Mutating a nanobody against a 4Fe-4S ferredoxin-type protein

The target was a 4Fe-4S ferredoxin-type domain-containing protein: MEKRTEKSQKTMDFDIKLDMDKCTGCGTCYEVCPSECFGEPEGGKVNVIEENREDCVGCRACETQCPDEAIEIIEN

The starting binder was this nanobody, numbered sequentially along its chain: QVQLVESGGGVVQTGDSLMLSCTVSGHTYNIPNMGWFRQTPRKQREFVAAIKIRYGLLIYGNSVKGRFTVSRDNAKNMVYLRMNSLKPEDTAVYFCAVLGRKPRPEGHYRMLYYWGQGTQVTVSS

Predicted structure:
């Protein structure tokens, strides 16, 4: 476990909303996320890796490039 | 232990170009994803650009897309940010960072963040 940064959310705080009803598992979000917040497509869907949610840096590449418009990045 | 040193900042005029450099030294588990961020006193740190190890994929924040280019020279352990068509709104301290996560069975690493000290870019109108 990295111990250098305990509460890194203090300066960047984003939520990832993934609409599983819209998602078709194209995998673009998995490929583009620089913080690797998504898992490989499986069963026609992708998933957010729950332990990686806090690593989101708010680049919105996944949101912008999702062909299903299944992803929304929310700044808190 | 990874160390990052940013350089190349300065004072320039609106419309100018500037190239920032980031020297990456120390141990990394894999060649990591690398990113650039910027910070002003009044705003939270903002994502600028990233380069992913897989295929060298380039990701840009919306405010800089089309104007900035991120690149990497692995032989020199350098990451660059080429900034064109600079605007006063680009004024900030720019930070180079290691991004990505190294999952461990033992739970030793969840995320590997490392920030440099930053380099100031000031764009005059």

All structures and binding outcomes here were computed, and none was tested by experiment.

The first variant changed the binder's K to R at position 52 and L to I at 57, both in CDR2, and Y to F at 114 in CDR3. K52 had hydrogen-bonded to the target's backbone at E31 and C33, L57 had rested on target V32, and Y114 had no steady contact. Benchmarked against the start, the variant ranked higher for predicted binding and became the current lead. In a shifted pose, R52 added a backbone bond to target Y30 and a salt bridge to E36, while I57 covered target E31 and V32. Arginine's multiple hydrogen-bond donors may suit this oxygen-rich patch, although no mutation was tested alone.

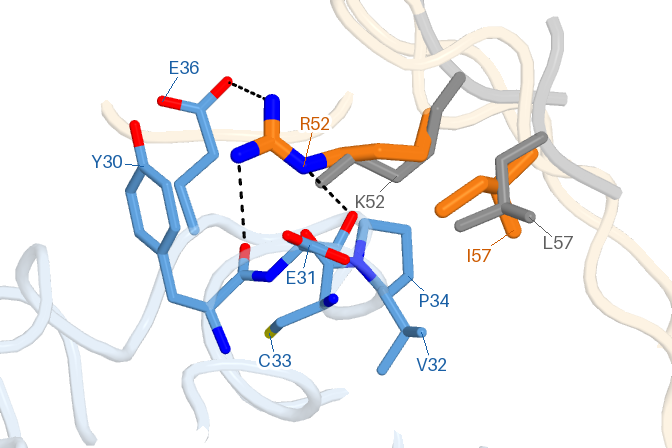
K to R at 52 and L to I at 57 beside target Y30 to P34 and E36, with old side chains gray, new ones orange and the target blue. The close-ups each come from a single predicted structure, whose polar contacts are dashed; the discussion ignores those that don't recur across predictions.

Next came P to V at 32 and N to S at 33 in CDR1, Y to F at 55 in CDR2, and Y to R at 109 in CDR3. P32 had no steady partner, N33 had bonded to target E36 and the P34 backbone, Y55 had lain against target Y30 and E31, and Y109 against E6. With these mutations, the binder was predicted to bind more tightly, and all were carried forward. The pose moved: binder V32 met target E36, S33 kept the backbone bond and nestled against P34, F55 retained both partners, and R109 only grazed target N52. A closer fit around P34 and E36 may have helped.

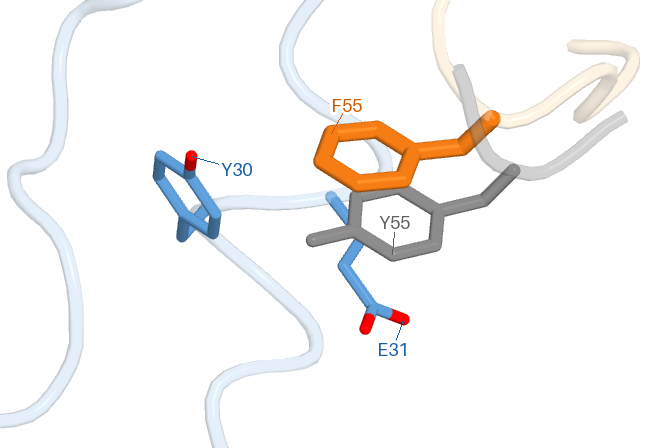
Y to F at 55 beside target Y30 and E31.

The third variant carried R to P at 54, F to Y at 55 and R to W at 109. R54 had hydrogen-bonded to target Y30, F55 had covered Y30 and E31, and R109 had brushed N52. The modeled outcome was looser binding than the current lead, which stayed. P54 had no steady contact, Y55 touched only target E31, and W109 skimmed E51. Losing hold of Y30 plausibly contributed, as did the loss of binder R101's salt bridge to target D55.

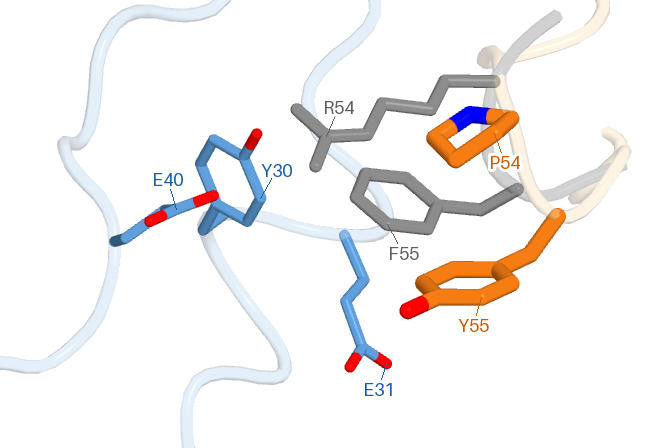
F to Y at 55 and R to P at 54 near target Y30, E31 and E40.

Another variant combined R to K at 52 with L to I at 99 and R to K at 101, both in CDR3. R52 had bonded to the target's C33 backbone and paired with E36, and L99 had lightly touched P34, S35 and V57. R101 had linked the target's S35 backbone, E36 and D55. There was reason to expect weaker binding, and the lead stood. K52 gained backbone bonds but lost its salt bridge, I99 remained marginal, and K101 kept only E36. Lysine's single charged tip probably could not span as many partners as arginine.

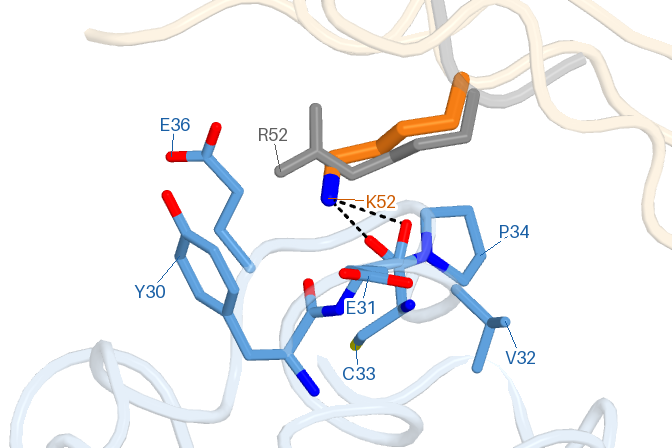
R to K at 52 beside target Y30 to P34 and E36.

A single mutation followed, Y to K at 113 in CDR3. Y113 had bonded to the target's D55 backbone and leaned on V57. Compared with the current lead, this variant ranked higher for predicted binding and replaced it. The pose shifted, and K113 only brushed those two residues. The contacts did not explain the gain, though a positive charge may suit this acidic target.

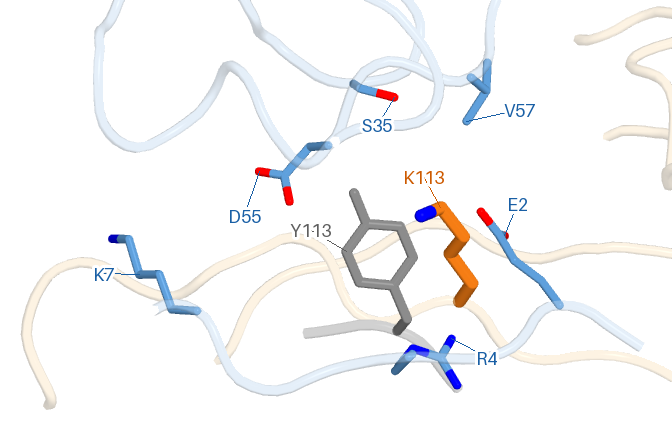
Y to K at 113 near target S35, D55 and V57.

The sixth variant changed I to A at 57, I to L at 59, H to Y at 108 and K to V at 113. I57 had touched target E31, I59 target V32 and C59, and H108 target E51, while K113 lay near D55 and V57. So altered, the binder was predicted to bind far more loosely, and the mutations were dropped. In a shifted pose, A57 met target V32, L59 traded C59 for P34, and neither Y108 nor V113 held a contact. Reduced nonpolar packing and the lost charge may both have mattered.

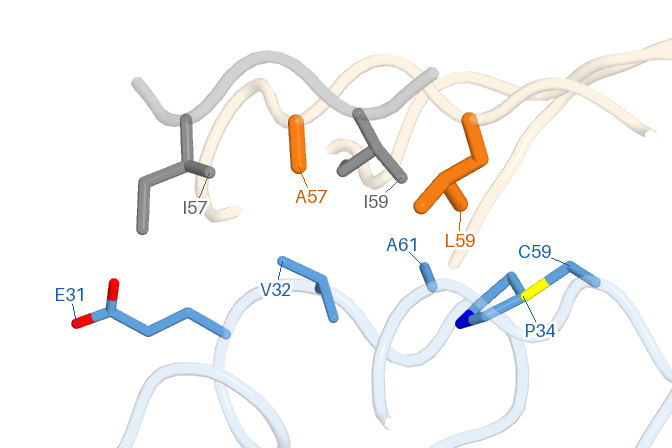
I to L at 59 and I to A at 57 near target E31, V32, P34 and C59.

Then came S to R at 33, R to H at 54, F to H at 55 and L to V at 99. S33 and L99 had both sat against target P34, R54 had skimmed Y30 and E40, and F55 had covered Y30 and E31. The prediction was much looser binding, so the lead remained. No reliable bound arrangement emerged. Arginine may have been too large for serine's place against the target loop, but four mutations shared the result.

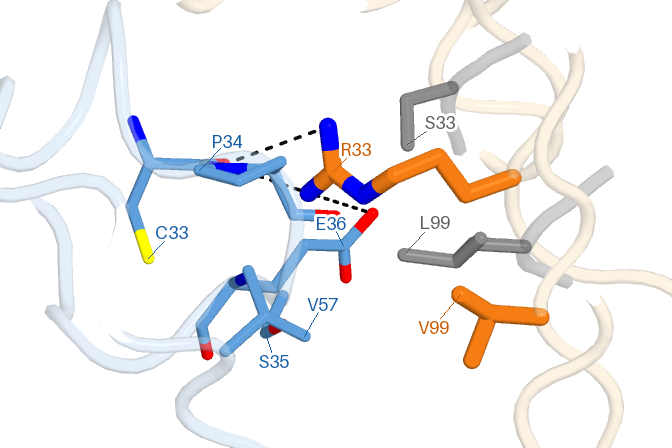
S to R at 33 and L to V at 99 near target C33 to E36 and V57.

The eighth variant had R to K at 52, F to R at 55 and R to F at 101. The old residues had engaged target C33 and E36, Y30 and E31, and S35, E36 and D55, respectively. These mutations were expected to weaken binding and were not kept. The pose moved, with K52 still paired to target E36 and R55 forming a salt bridge to E31, but F101 had no steady partner. The new ion pair apparently could not make up for losses that included R101's polar network.

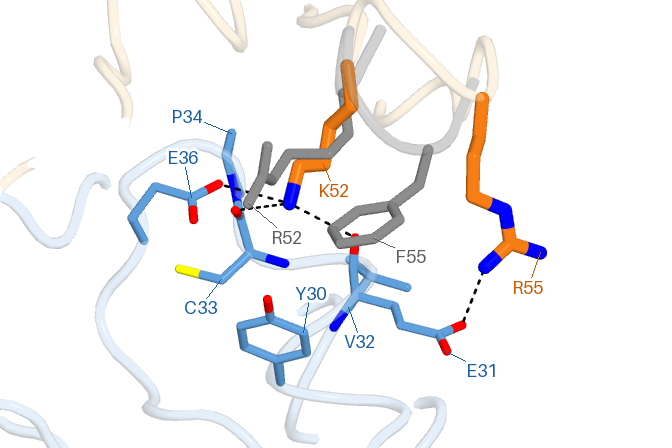
R to K at 52 and F to R at 55 beside target Y30 to P34 and E36.

The next combined S to A at 33, R to Y at 52 and K to E at 113. S33 had bonded to the target's P34 backbone, R52 had held C33 and E36, and K113 had grazed D55 and V57. Against the current lead, it ranked far lower for predicted binding and was set aside. It could not be placed confidently on the target. Removing a hydroxyl and two positive charges, while adding a negative one, probably suited the acidic surface poorly.

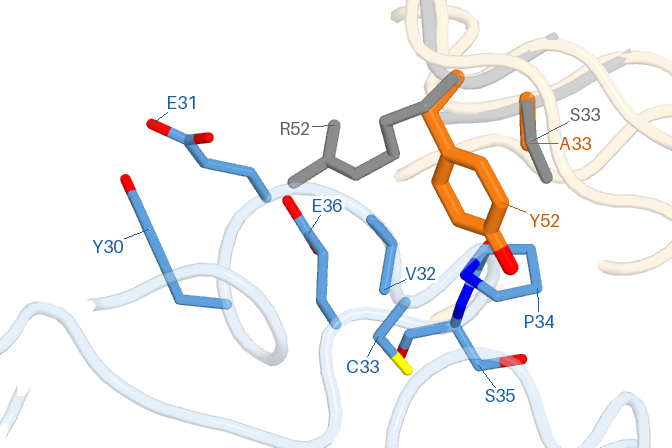
R to Y at 52 and S to A at 33, overlaid on the lead's pose near target Y30 to E36.

The tenth variant changed S to R at 33, I to Q at 57 and R to Q at 110. These residues had rested on target P34, E31 and E54, respectively. With the changes in place, the binder was predicted to bind much more loosely, leaving the lead unchanged. Its position on the target was uncertain. This second result with R33 supported crowding near P34 without proving it.

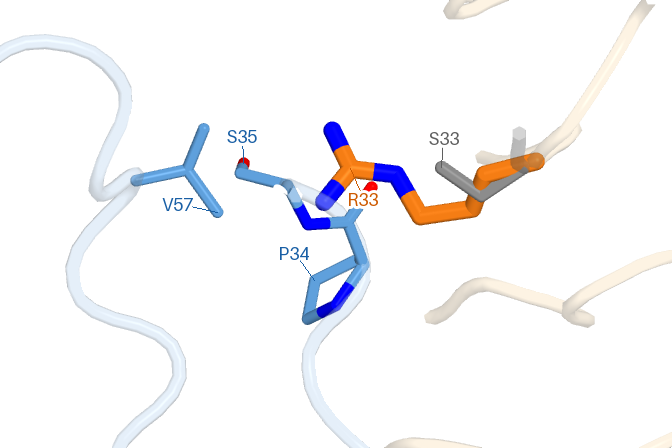
S to R at 33, overlaid on the lead's pose near target P34, S35 and V57.

Another set comprised S to G at 33, R to V at 52 and F to N at 55. S33 had gripped target P34, R52 had held C33 and E36, and F55 had covered Y30 and E31. The computed outcome was looser binding, and the lead stayed. G33 scarcely reached P34, V52 lay against target V32 and P34, and N55 hydrogen-bonded to E31. Smaller side chains seemed to fit but gave up the bonds to the target's C33 to E36 loop.

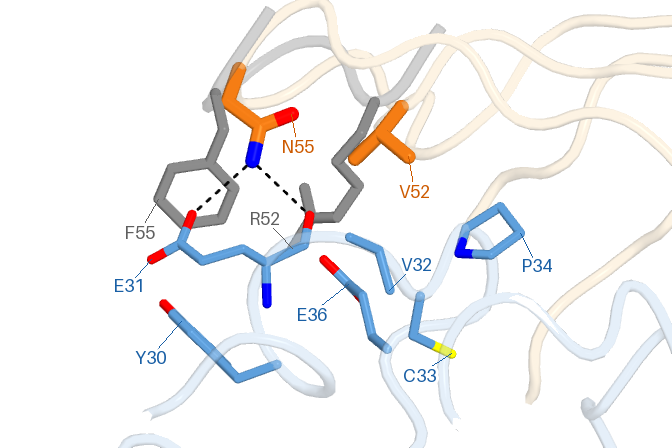
R to V at 52 and F to N at 55 beside target Y30 to P34 and E36.

The twelfth variant carried F to H at 55, I to R at 59 and R to D at 101. F55 had lain on target Y30 and E31, I59 on target V32 and C59, and R101 had bound S35, E36 and D55. There was reason to expect far weaker binding, so it was discarded. Modeling found no dependable pose. R59 may have forced a charge onto a nonpolar patch, and D101 may have repelled the target's carboxylates.

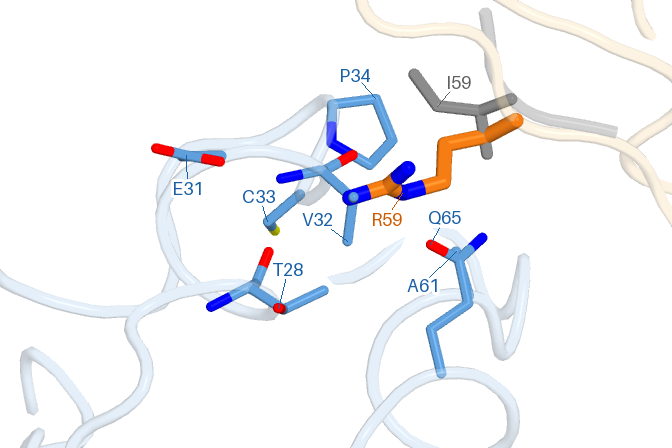
I to R at 59, overlaid on the lead's pose near target V32, P34 and A61.

Next were F to I at 55, I to A at 57, M to W at 111 and K to N at 113. F55 and I57 had shared target E31, with F55 also on Y30. M111 had touched target S35 and bonded through its backbone to D55, which K113 brushed. Benchmarked against the current lead, the variant ranked far lower for predicted binding and was dropped. In a shifted pose, I55 lost Y30, A57 made only faint contact, W111 touched only D55, and N113 had no steady partner. Several small losses probably added up.

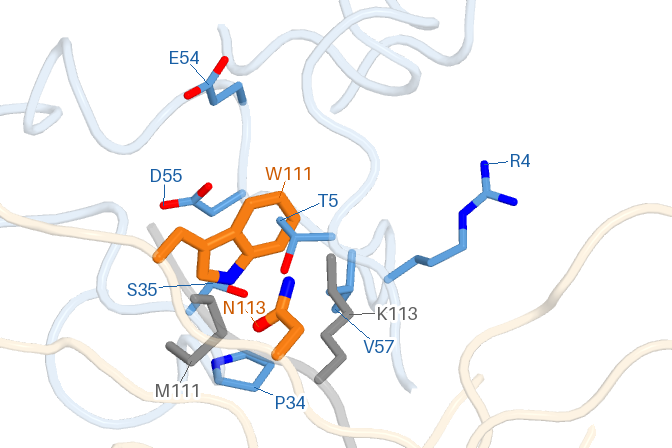
M to W at 111 and K to N at 113 near target S35, D55 and V57.

The fourteenth variant changed only K to H at 113, where lysine had skimmed target D55 and V57. With histidine there, the binder was predicted to bind more loosely, so lysine stayed. The pose shifted, and H113 grazed target E6, K7, Q9 and V57. Since lysine also outranked tyrosine, its charge may have mattered more than direct contact.

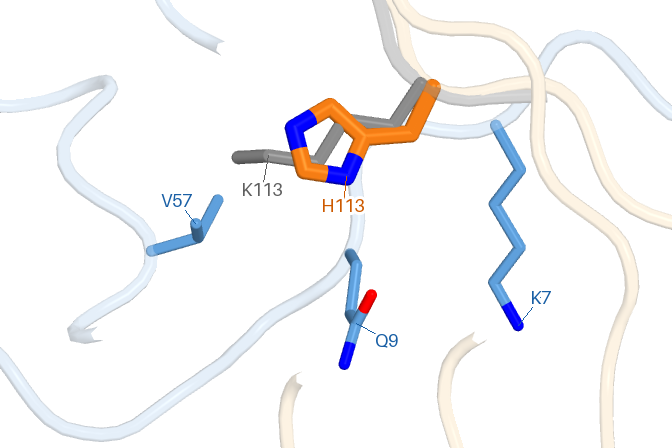
K to H at 113 near target K7, Q9 and V57, with the earlier binder overlaid on the new pose.

Then came three CDR3 mutations: E to D at 106, M to F at 111 and F to Y at 114. Only M111 had steady contacts, with target S35 and D55. The modeled outcome was tighter binding, and this became the current lead. F111 lay against the same residues without the backbone bond, while D106 and Y114 stayed free. Binder R54 regained its bond to target Y30, and R101 reached target N52. The mutations may have repositioned the loops favorably, though none could be credited alone.

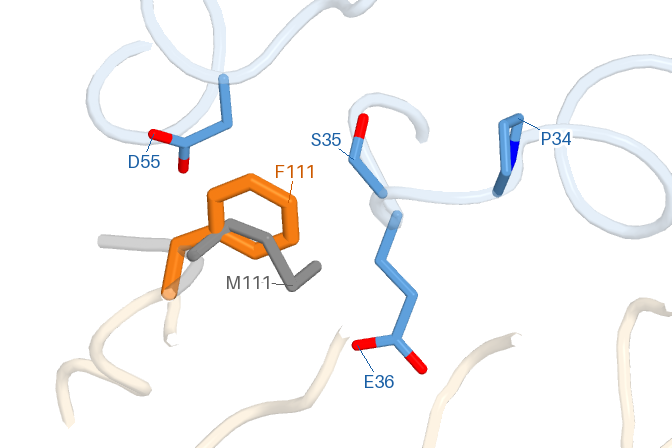
M to F at 111 beside target P34, S35, E36 and D55.

The following variant changed R to P at 101. R101 had hydrogen-bonded to target N52 and the S35 backbone and formed a salt bridge with D55. This mutation was expected to weaken binding greatly and was rejected. P101 made no steady contact, and binder L99 lost target P34. Proline removed the charge and hydrogen-bond donors, and may also have distorted CDR3.

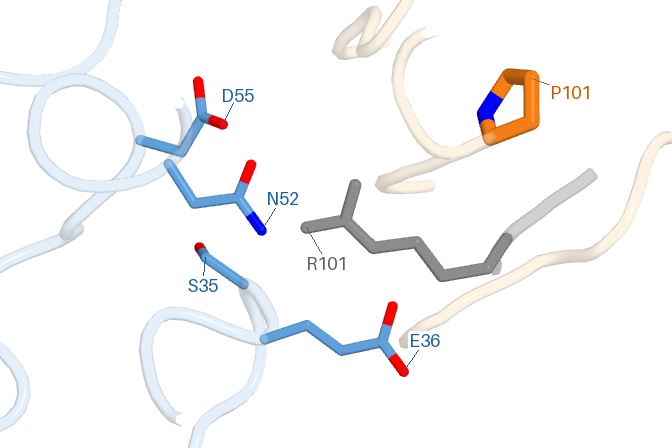
R to P at 101 near target S35, E36, N52 and D55.

The seventeenth variant changed the binder's V to Y at 32, S to F at 33, R to Y at 52 and I to L at 59. The first three had surrounded the target's C33 to E36 loop, and I59 had touched target V32 and C59. Compared with the current lead, it ranked far lower for predicted binding and was not kept. No trustworthy pose was found. Three aromatic rings probably crowded the loop while removing its polar partners.

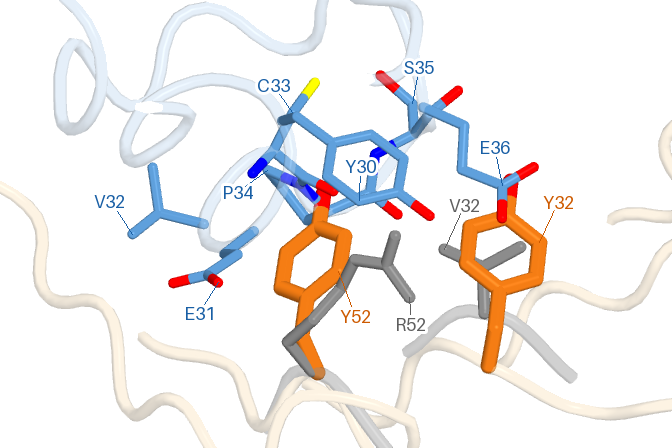
R to Y at 52 and V to Y at 32, overlaid on the lead's pose near target Y30 to E36.

The best design was therefore the fifteenth variant, which ranked far above the start for predicted binding and had a confidently modeled interface: QVQLVESGGGVVQTGDSLMLSCTVSGHTYNIVSMGWFRQTPRKQREFVAAIRIRFGILIYGNSVKGRFTVSRDNAKNMVYLRMNSLKPEDTAVYFCAVLGRKPRPDGHRRFLKYWGQGTQVTVSS

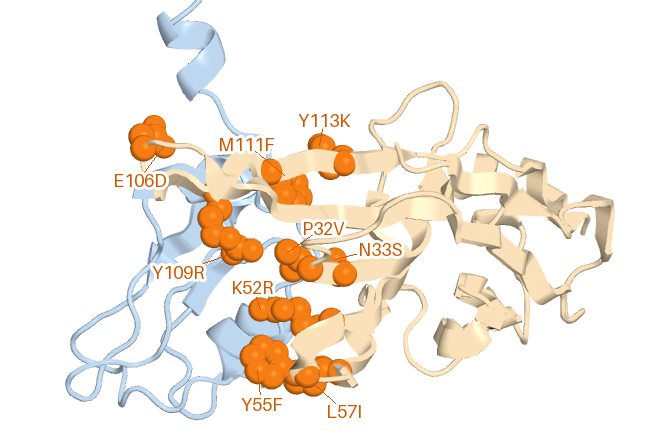
The final complex, with the target pale blue, the binder pale orange and side chains that differ from the start as orange spheres.

The predictions favored a binder that surrounds the target's C33 to E36 loop with a small hydrogen-bonding serine at 33 and arginines at 52 and 101, the latter also reaching target N52 and D55. They favored lysine at 113 despite its sparse contacts. In the best design, binder R54 and F55 held target Y30, and R109 paired with target E36. Nonpolar packing came from binder V32, I57, I59, L99 and F111, with framework F37 and F47 on target V57.

The predictions disfavored replacing R101, or exchanging K113 for histidine or tyrosine. With less certainty, because the mutations came in groups, they also disfavored bulky residues at 33, tyrosine at 52, shrinking I57, a charge at 59, and acidic residues facing the target's E36 and D55.